Researcher: Arginine stands out at this site, recurring in both its helices and its loops. The target is a DUF4345 domain-containing protein from Actinomycetes.

Its sequence is: MRASTVARLQGVFNIVGGLWPLVHMRSFESVLGPKTDRWLVYTVAGLMVSIGGSQLSAASQETTARHARFVGAGAASTFAAIDVIYVMRRRISRMYLLDALMEAGWLAAWAVSARRSIR

The starting binder is a nanobody: QVQLQESGGGSVQAGGSLKLSCAASGRTYSFFYFGWFRQAPGQDREFVATILSIFDTDYADSVKGRFTISRDNAKNTGYLQMNSLKPEDTAVYYCAADNDQYYLSPDEFAYWGQGTQVTVSS

Predicted structure:
């Protein structure tokens, strides 16, 4: 899988995920549980959209592929870790394990992409 | 001051249905968790159901398939739909709520209602 493809696909994933609570917080809370500090949800959502936008911009140029990988793997590992830790501590919905799985998928995609770039 | 008020209890014949409500007052945001417990005469309070979200619910084995827990976050209200009621479901039903964590034990919920009687006759 090319780095530009991973950056574009993960970039869309991050934008869509971030837009969800920004556009319709009620359905977000209905699926993932009520949020005491909605302002933190909005903050994380805005950063997700920004990261996704950066990844889409980087996907048009191979010279920026390293930055798209770094921010993409960093975001994915952060979300996966938070999802697992706090589901295990029973502080967030078990539905967050679905996100943890998808974030692990992005880490795998970046790893496959890195092997191709050596060639 | 936070108060939980149950409603919807009453008497029904076996096989009937009831819907319990638990309205939280004195608070401006939704609780993380609502739970339902019940206590029959001479027995310990037992877990019935708990809800965080539409995809994150748990039920006691004795009520699975017959009871459905739900919530309305805008009204800060929990619900328990009880179908196919049996005489052994006769108890006082208590609503519980908490902000921090989801629990299956009655001694771990911070807020409790006063209870509503449900009687199922044969």
């Amino acid at each position: 899988m090319r780095a530009s493809t991973v950056a574009r696909l993960q970039g869309v994933f991050n934008i869509v995920g971030g837009l969800w609570p920004l556009v319709h917080m009620r359905s977000f809370e209905s699926v993932l549980g009520p949020k005491t500090d909605r302002w933190l949800v909005y903050t994380v959502a805005g950063l997700m959209v920004s990261i996704g936008g950066s990844q889409l911009s980087a996907a048009s140029q191979e010279t920026t592929a390293r930055h798209a990988r770094f921010v993409g793997a960093g975001a994915a590992s952060t979300f996966a870790a938070i999802d697992v830790i706090y589901v295990m501590r029973r502080r967030i919905s078990r539905m967050y394990l679905l996100d943890a799985l998808m974030e692990a998928g992005w880490l795998a995609a970046w790893a496959v992409s890195a092997r191709r770039s050596i060639r | 001051q936070v108060q939980l008020q149950e409603s919807g209890g009453g008497s029904v014949q076996a096989g009937g249905s009831l819907k319990l409500s638990c309205a939280a007052s004195g608070r401006t945001y939704s609780f993380f968790y609502f739970g339902w417990f019940r206590q029959a005469p001479g027995q310990d309070r037992e877990f019935v159901a708990t809800i965080l979200s539409i995809f994150d619910t748990d039920y006691a084995d004795s009520v699975k398939g017959r009871f459905t827990i739900s919530r309305d976050n805008a009204k800060n209200t929990g619900y328990l739909q009880m179908n196919s009621l049996k005489p052994e479901d006769t108890a006082v039903y208590y609503c519980a709520a908490d902000n921090d964590q989801y629990y299956l034990s009655p001694d771990e919920f911070a807020y409790w209602g006063q209870g509503t009687q449900v009687t199922v006759s044969s």

Modeller: All structures and binding outcomes here come from computation rather than measurement. Numbering runs sequentially along each chain, without an antibody scheme. Each candidate is built on and compared with the incumbent, the best design so far. The starting nanobody has no reliable predicted placement on the target.

Researcher: What comes of changing the binder's Tyr33 to Arg in CDR1 and Ile54 to Pro in CDR2?

Modeller: The pair is predicted to diminish binding. Neither design docks convincingly, so contacts cannot say why.

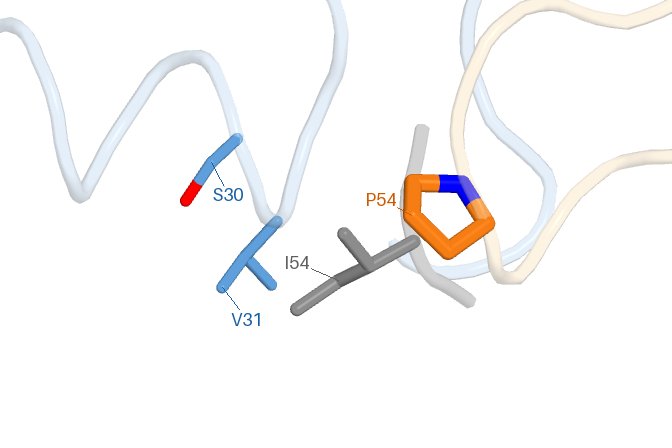
Binder Ile54 to Pro, with the old side chain gray, the new one orange, and target Ser30 and Val31 blue. Dashes in these pictures mark polar contacts in a single prediction; the text goes by what most predictions agree on, which may be fewer bonds.

Researcher: And Ser53 to Asp and Asp58 to Asn in CDR2, with Asp100 to Asn and Tyr102 to Thr in CDR3?

Modeller: That candidate is less likely to bind, by the model. Negative charge is redistributed, but no dependable interface emerges to interpret.

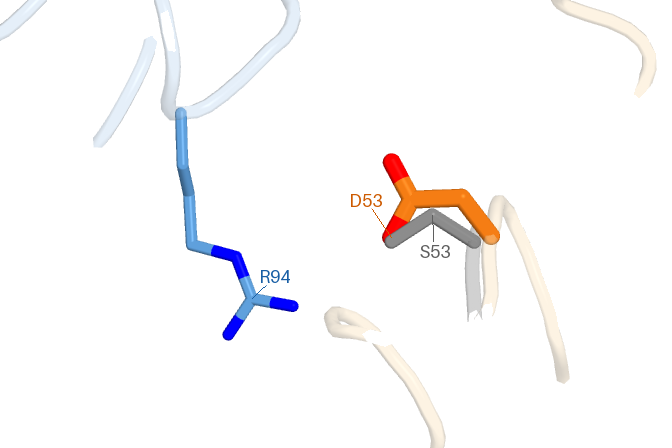
Binder Ser53 to Asp near target Arg94, with the old binder superimposed on the new pose.

Researcher: What about Tyr29 to Phe in CDR1, with Leu52 to Pro and Ser53 to Arg in CDR2?

Modeller: Predicted binding diminishes. Another arginine might be unwelcome at this positive site, but the placement is too uncertain to tell.

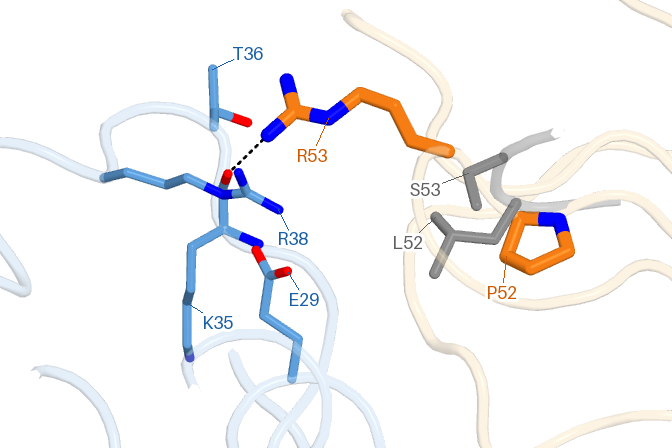
Binder Ser53 to Arg and Leu52 to Pro, overlaid in the new pose by target Glu29, Lys35, Thr36 and Arg38.

Researcher: Suppose we change Ile54 to Leu, Phe55 to Val and Asp56 to Trp in CDR2, plus Tyr102 to Glu?

Modeller: By the model, binding becomes less likely, again without trustworthy contacts to explain it. The starting design remains the incumbent.

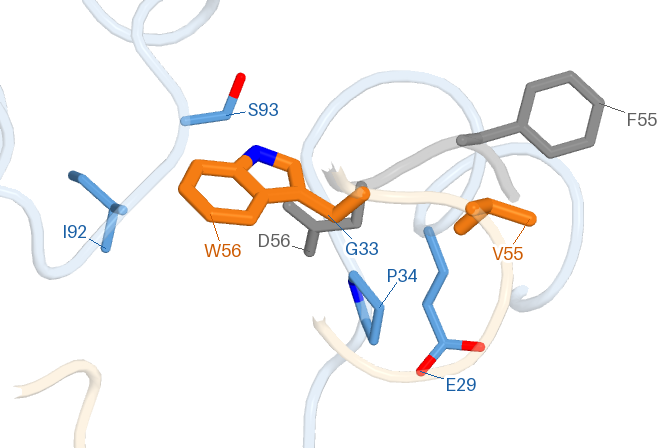
Binder Asp56 to Trp and Phe55 to Val, overlaid in the new pose by target Pro34, Ile92 and Ser93.

Researcher: How about Ser53 to Ala, with Gln101 to Gly, Tyr102 to Asp and Leu104 to Tyr in CDR3?

Modeller: These replacements are predicted to boost binding, and all four carry forward. The nanobody now has a credible placement. Its Ala53 grazes the target stretch from Glu29 to Gly33, Gly101 and Asp102 brush target Arg90, and Tyr104 has no consistent partner. A small side chain may fit that stretch, and an acid may suit the arginines, but neither effect is isolated.

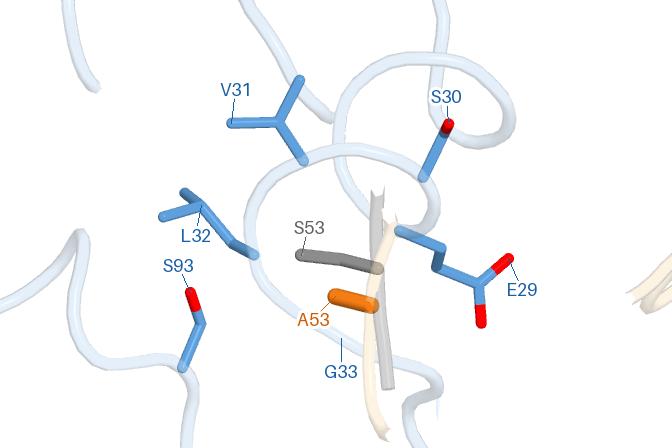
Binder Ser53 to Ala beside target Glu29 through Gly33 and Ser93.

Researcher: From there, what of Leu52 to His, Ala53 to Asp, Gly101 to Met and Asp102 to Gly?

Modeller: This candidate is far less likely to bind, by the model, and its placement becomes uncertain. The incumbent's Leu52 rests against target Pro34 and Ile92. Polar histidine may suit those nonpolar partners poorly, while Asp53 could repel target Glu29.

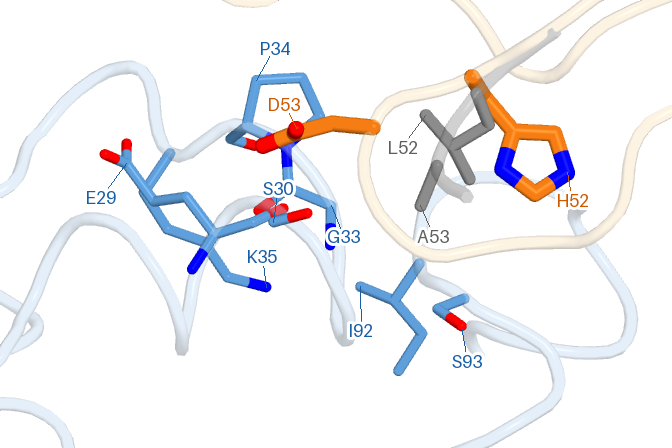
Binder Leu52 to His and Ala53 to Asp, overlaid on the earlier pose near target Glu29, Pro34 and Ile92.

Researcher: And Phe31 to Tyr in CDR1, with Ala53 to Gln, Phe55 to Tyr and Asp102 to Ile?

Modeller: They are predicted to diminish binding sharply, leaving no reliable pose. The incumbent's Phe55 lies against target Val31 and Met95, a greasy patch where a hydroxyl may be costly. Glutamine might also crowd the space around binder position 53.

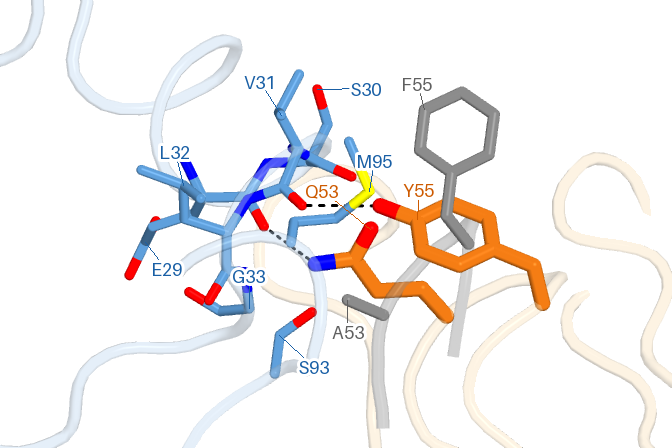
Binder Ala53 to Gln and Phe55 to Tyr near target Val31, Ser93 and Met95.

Researcher: What happens with Phe31 to Met, Phe32 to Tyr, Phe55 to Trp and Tyr103 to Glu, spanning all three CDRs?

Modeller: Binding is much less likely, by the model, and the docking is unresolved. In the incumbent, Phe31 skims target Pro34, Phe32 leans on target Arg91, and Tyr103 lacks a steady contact. Enlarging Phe32 and Phe55 may spoil their fit, even though both stay aromatic.

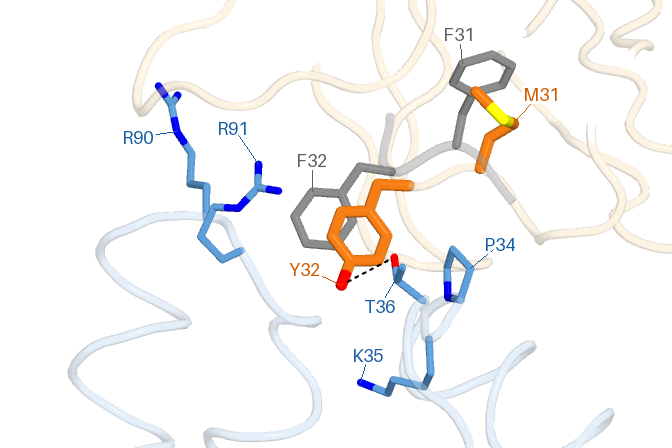
Binder Phe32 to Tyr and Phe31 to Met near target Pro34, Arg90 and Arg91.

Researcher: What about Ser30 to Leu in CDR1 with Asp100 to Gly?

Modeller: Together they greatly diminish predicted binding. Binder Ser30 only grazes target Pro34, as Asp100 does target Arg91. Such light contacts do not explain why the placement becomes unreliable.

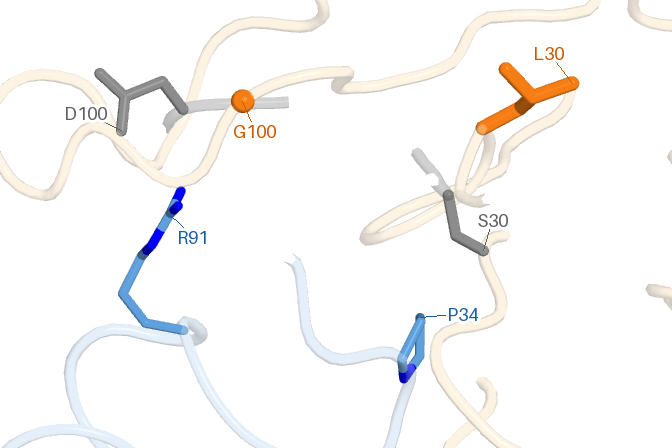
Binder Ser30 to Leu and Asp100 to Gly with target Pro34 and Arg91.

Researcher: And Ser30 to Leu with Tyr33 to Arg and Leu52 to Ile?

Modeller: This set is predicted to boost binding greatly, giving a new incumbent. Leu30 now sits against target Pro34, while Ile52 meets target Ser93 instead of Pro34 and Ile92. Tyr33's hydrogen bond to the backbone of target Arg90 disappears, and Arg33 finds no lasting partner.

Elsewhere, binder Phe32 shifts from target Arg91 to Ile92, binder Asp56 stops packing against target Ser93, and binder Asp58 gains a salt bridge to target Arg94. Nonpolar cover for the proline and the new charge pair plausibly help. Yet Leu30 and Arg33 each appear in an earlier losing candidate, so context seems to matter.

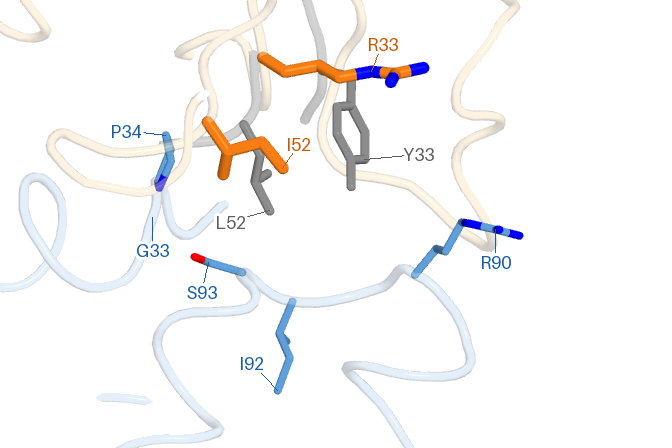
Binder Leu52 to Ile and Tyr33 to Arg near target Pro34, Arg90, Ile92 and Ser93.

Researcher: How do Ala53 to Ser, Asp56 to Trp, Asp58 to Ser and Tyr104 to Phe fare?

Modeller: The model finds that candidate far less likely to bind and cannot place it securely. The incumbent's Asp56 and Asp58 both form salt bridges with target Arg94, and Asp56 also hydrogen-bonds to that residue's backbone and to target Ser93. Removing both acids is a likely cause. Binder Tyr104 by now lies along target Arg90 and Arg91, with a backbone hydrogen bond to Arg90, contacts phenylalanine could in principle keep.

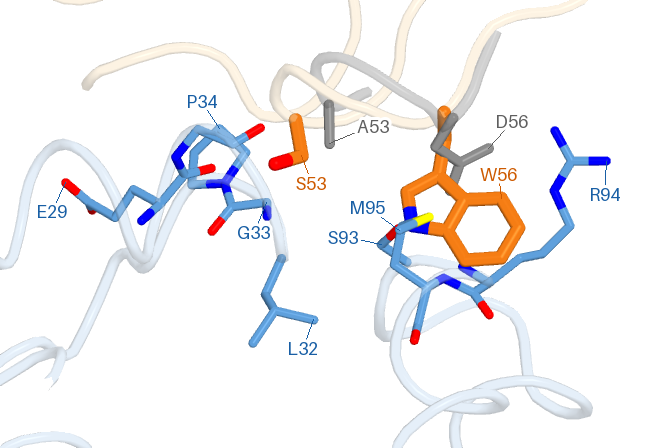
Binder Asp56 to Trp and Ala53 to Ser, overlaid on the earlier pose near target Gly33, Ser93 and Arg94.

Researcher: What of Phe55 to Ile with Asp58 to Gly?

Modeller: Predicted binding diminishes steeply, and no clear pose remains. The binder gives up the ring against target Met95 and one acid paired with target Arg94. Either loss could be responsible.

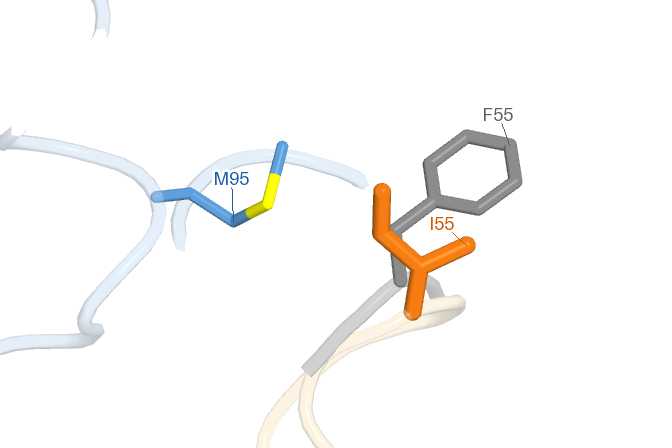
Binder Phe55 to Ile beside target Met95.

Researcher: And Tyr29 to Ser with Asp100 to Gly?

Modeller: This candidate is more likely to bind, by the model, and becomes the incumbent. Binder position 29 has no stable target contact either way. Gly100 touches target Thr36 more lightly than Asp100 does, but the backbone of neighbouring Gly101 gains a hydrogen bond to that threonine. Glycine's flexibility may allow this, though the same replacement belongs to a losing pair on an earlier incumbent, and Ser29 could contribute indirectly.

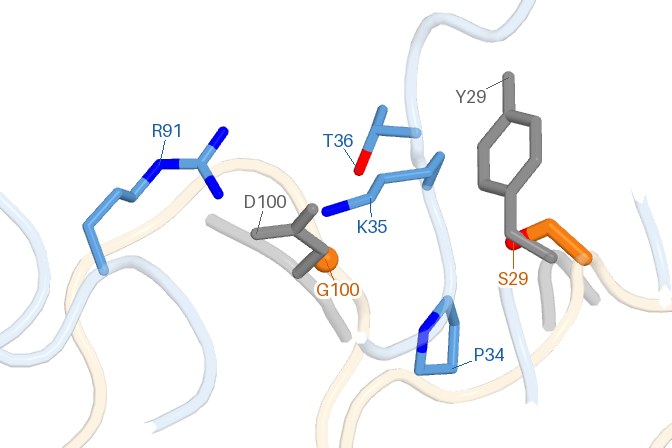
Binder Asp100 to Gly and Tyr29 to Ser with target Pro34, Lys35, Thr36 and Arg91.

Researcher: What follows from Leu30 to Phe, Phe32 to Ile, Ala53 to Gly and Gly101 to Asp?

Modeller: They are predicted to diminish binding markedly, with no dependable docking. All four alter contact residues: binder Leu30, Phe32 and Ala53 fit against target Pro34, Ile92 and Val31 respectively, and Gly101 bonds to target Thr36. Shape may matter as much as greasiness, but the effects cannot be separated.

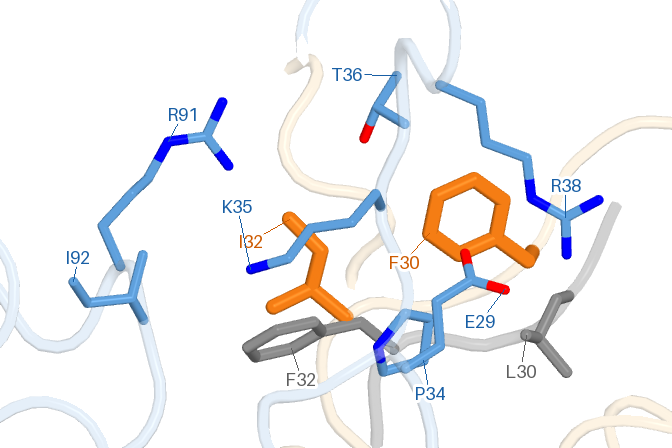
Binder Leu30 to Phe and Phe32 to Ile near target Pro34, Thr36 and Ile92.

Researcher: How about Leu30 to Arg with Ala53 to Ser?

Modeller: Binding is far less likely, by the model. Arg30 trades packing against target Pro34 for a salt bridge to target Glu29 and a hydrogen bond to the backbone of target Lys35, but approaches the target's positive Arg38. Ser53 stays against target Val31 and hydrogen-bonds to its backbone. Despite new packing elsewhere, binder Gly101 loses its bond to target Thr36, and binder Tyr103 loses its packing against target Tyr86 and Arg91. Repulsion and a loosened CDR3 may outweigh the added bonds.

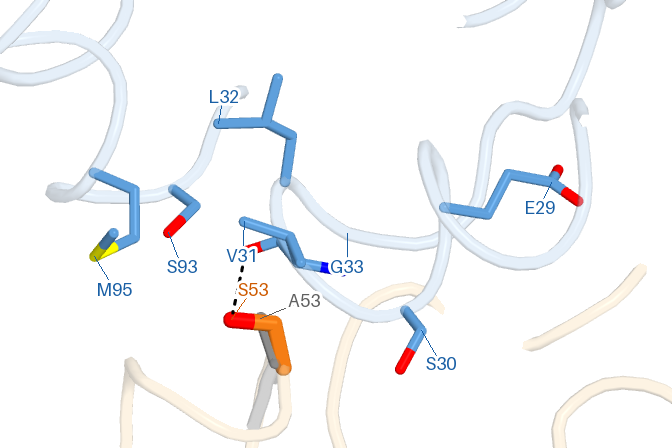
Binder Ala53 to Ser beside target Glu29 through Gly33, Ser93 and Met95.

Researcher: Which design comes out best overall?

Modeller: The incumbent carrying Tyr29 to Ser, Ser30 to Leu, Tyr33 to Arg, Leu52 to Ile, Ser53 to Ala, Asp100 to Gly, Gln101 to Gly, Tyr102 to Asp and Leu104 to Tyr. By the model, it is far more likely to bind than the start, with a confidently predicted interface.

Its sequence is: QVQLQESGGGSVQAGGSLKLSCAASGRTSLFFRFGWFRQAPGQDREFVATIIAIFDTDYADSVKGRFTISRDNAKNTGYLQMNSLKPEDTAVYYCAADNGGDYYSPDEFAYWGQGTQVTVSS

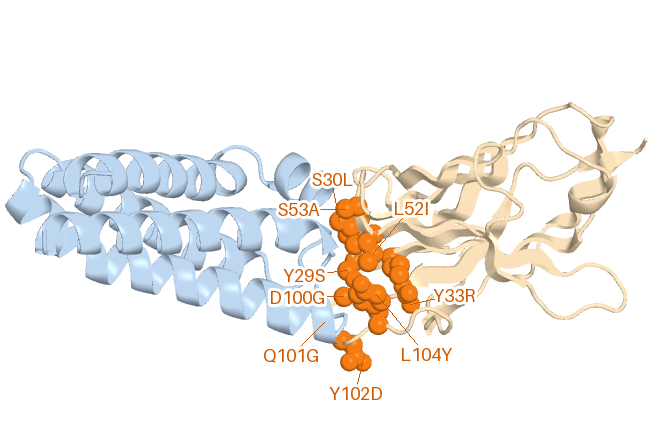
The whole complex, with the target pale blue, the binder pale orange, and side chains that differ from the start as orange spheres.

Researcher: What does this target want from a binder?

Modeller: The predictions favor acids at binder positions 56 and 58 around target Arg94, alongside closely fitted nonpolar side chains: binder Leu30, Phe32, Ile52 and Phe55 against target Pro34, Ile92, Ser93 and Met95 respectively. The binder's small Ala53 and its Ile54 cover target Val31, with Ile54 bonding backbone to backbone with target Ser30. In CDR3, they favor glycines at 100 and 101 beside target Thr36, with Tyr103, Tyr104 and Pro106 spread over target Tyr86 and Arg89 to Arg91.

They disfavor candidates that remove those acids, resize Phe32 or Phe55, replace Ala53 or Gly101, or bring positive charge near target Arg38. Since every replacement comes with others, these are inferred preferences that may depend on the surrounding loops.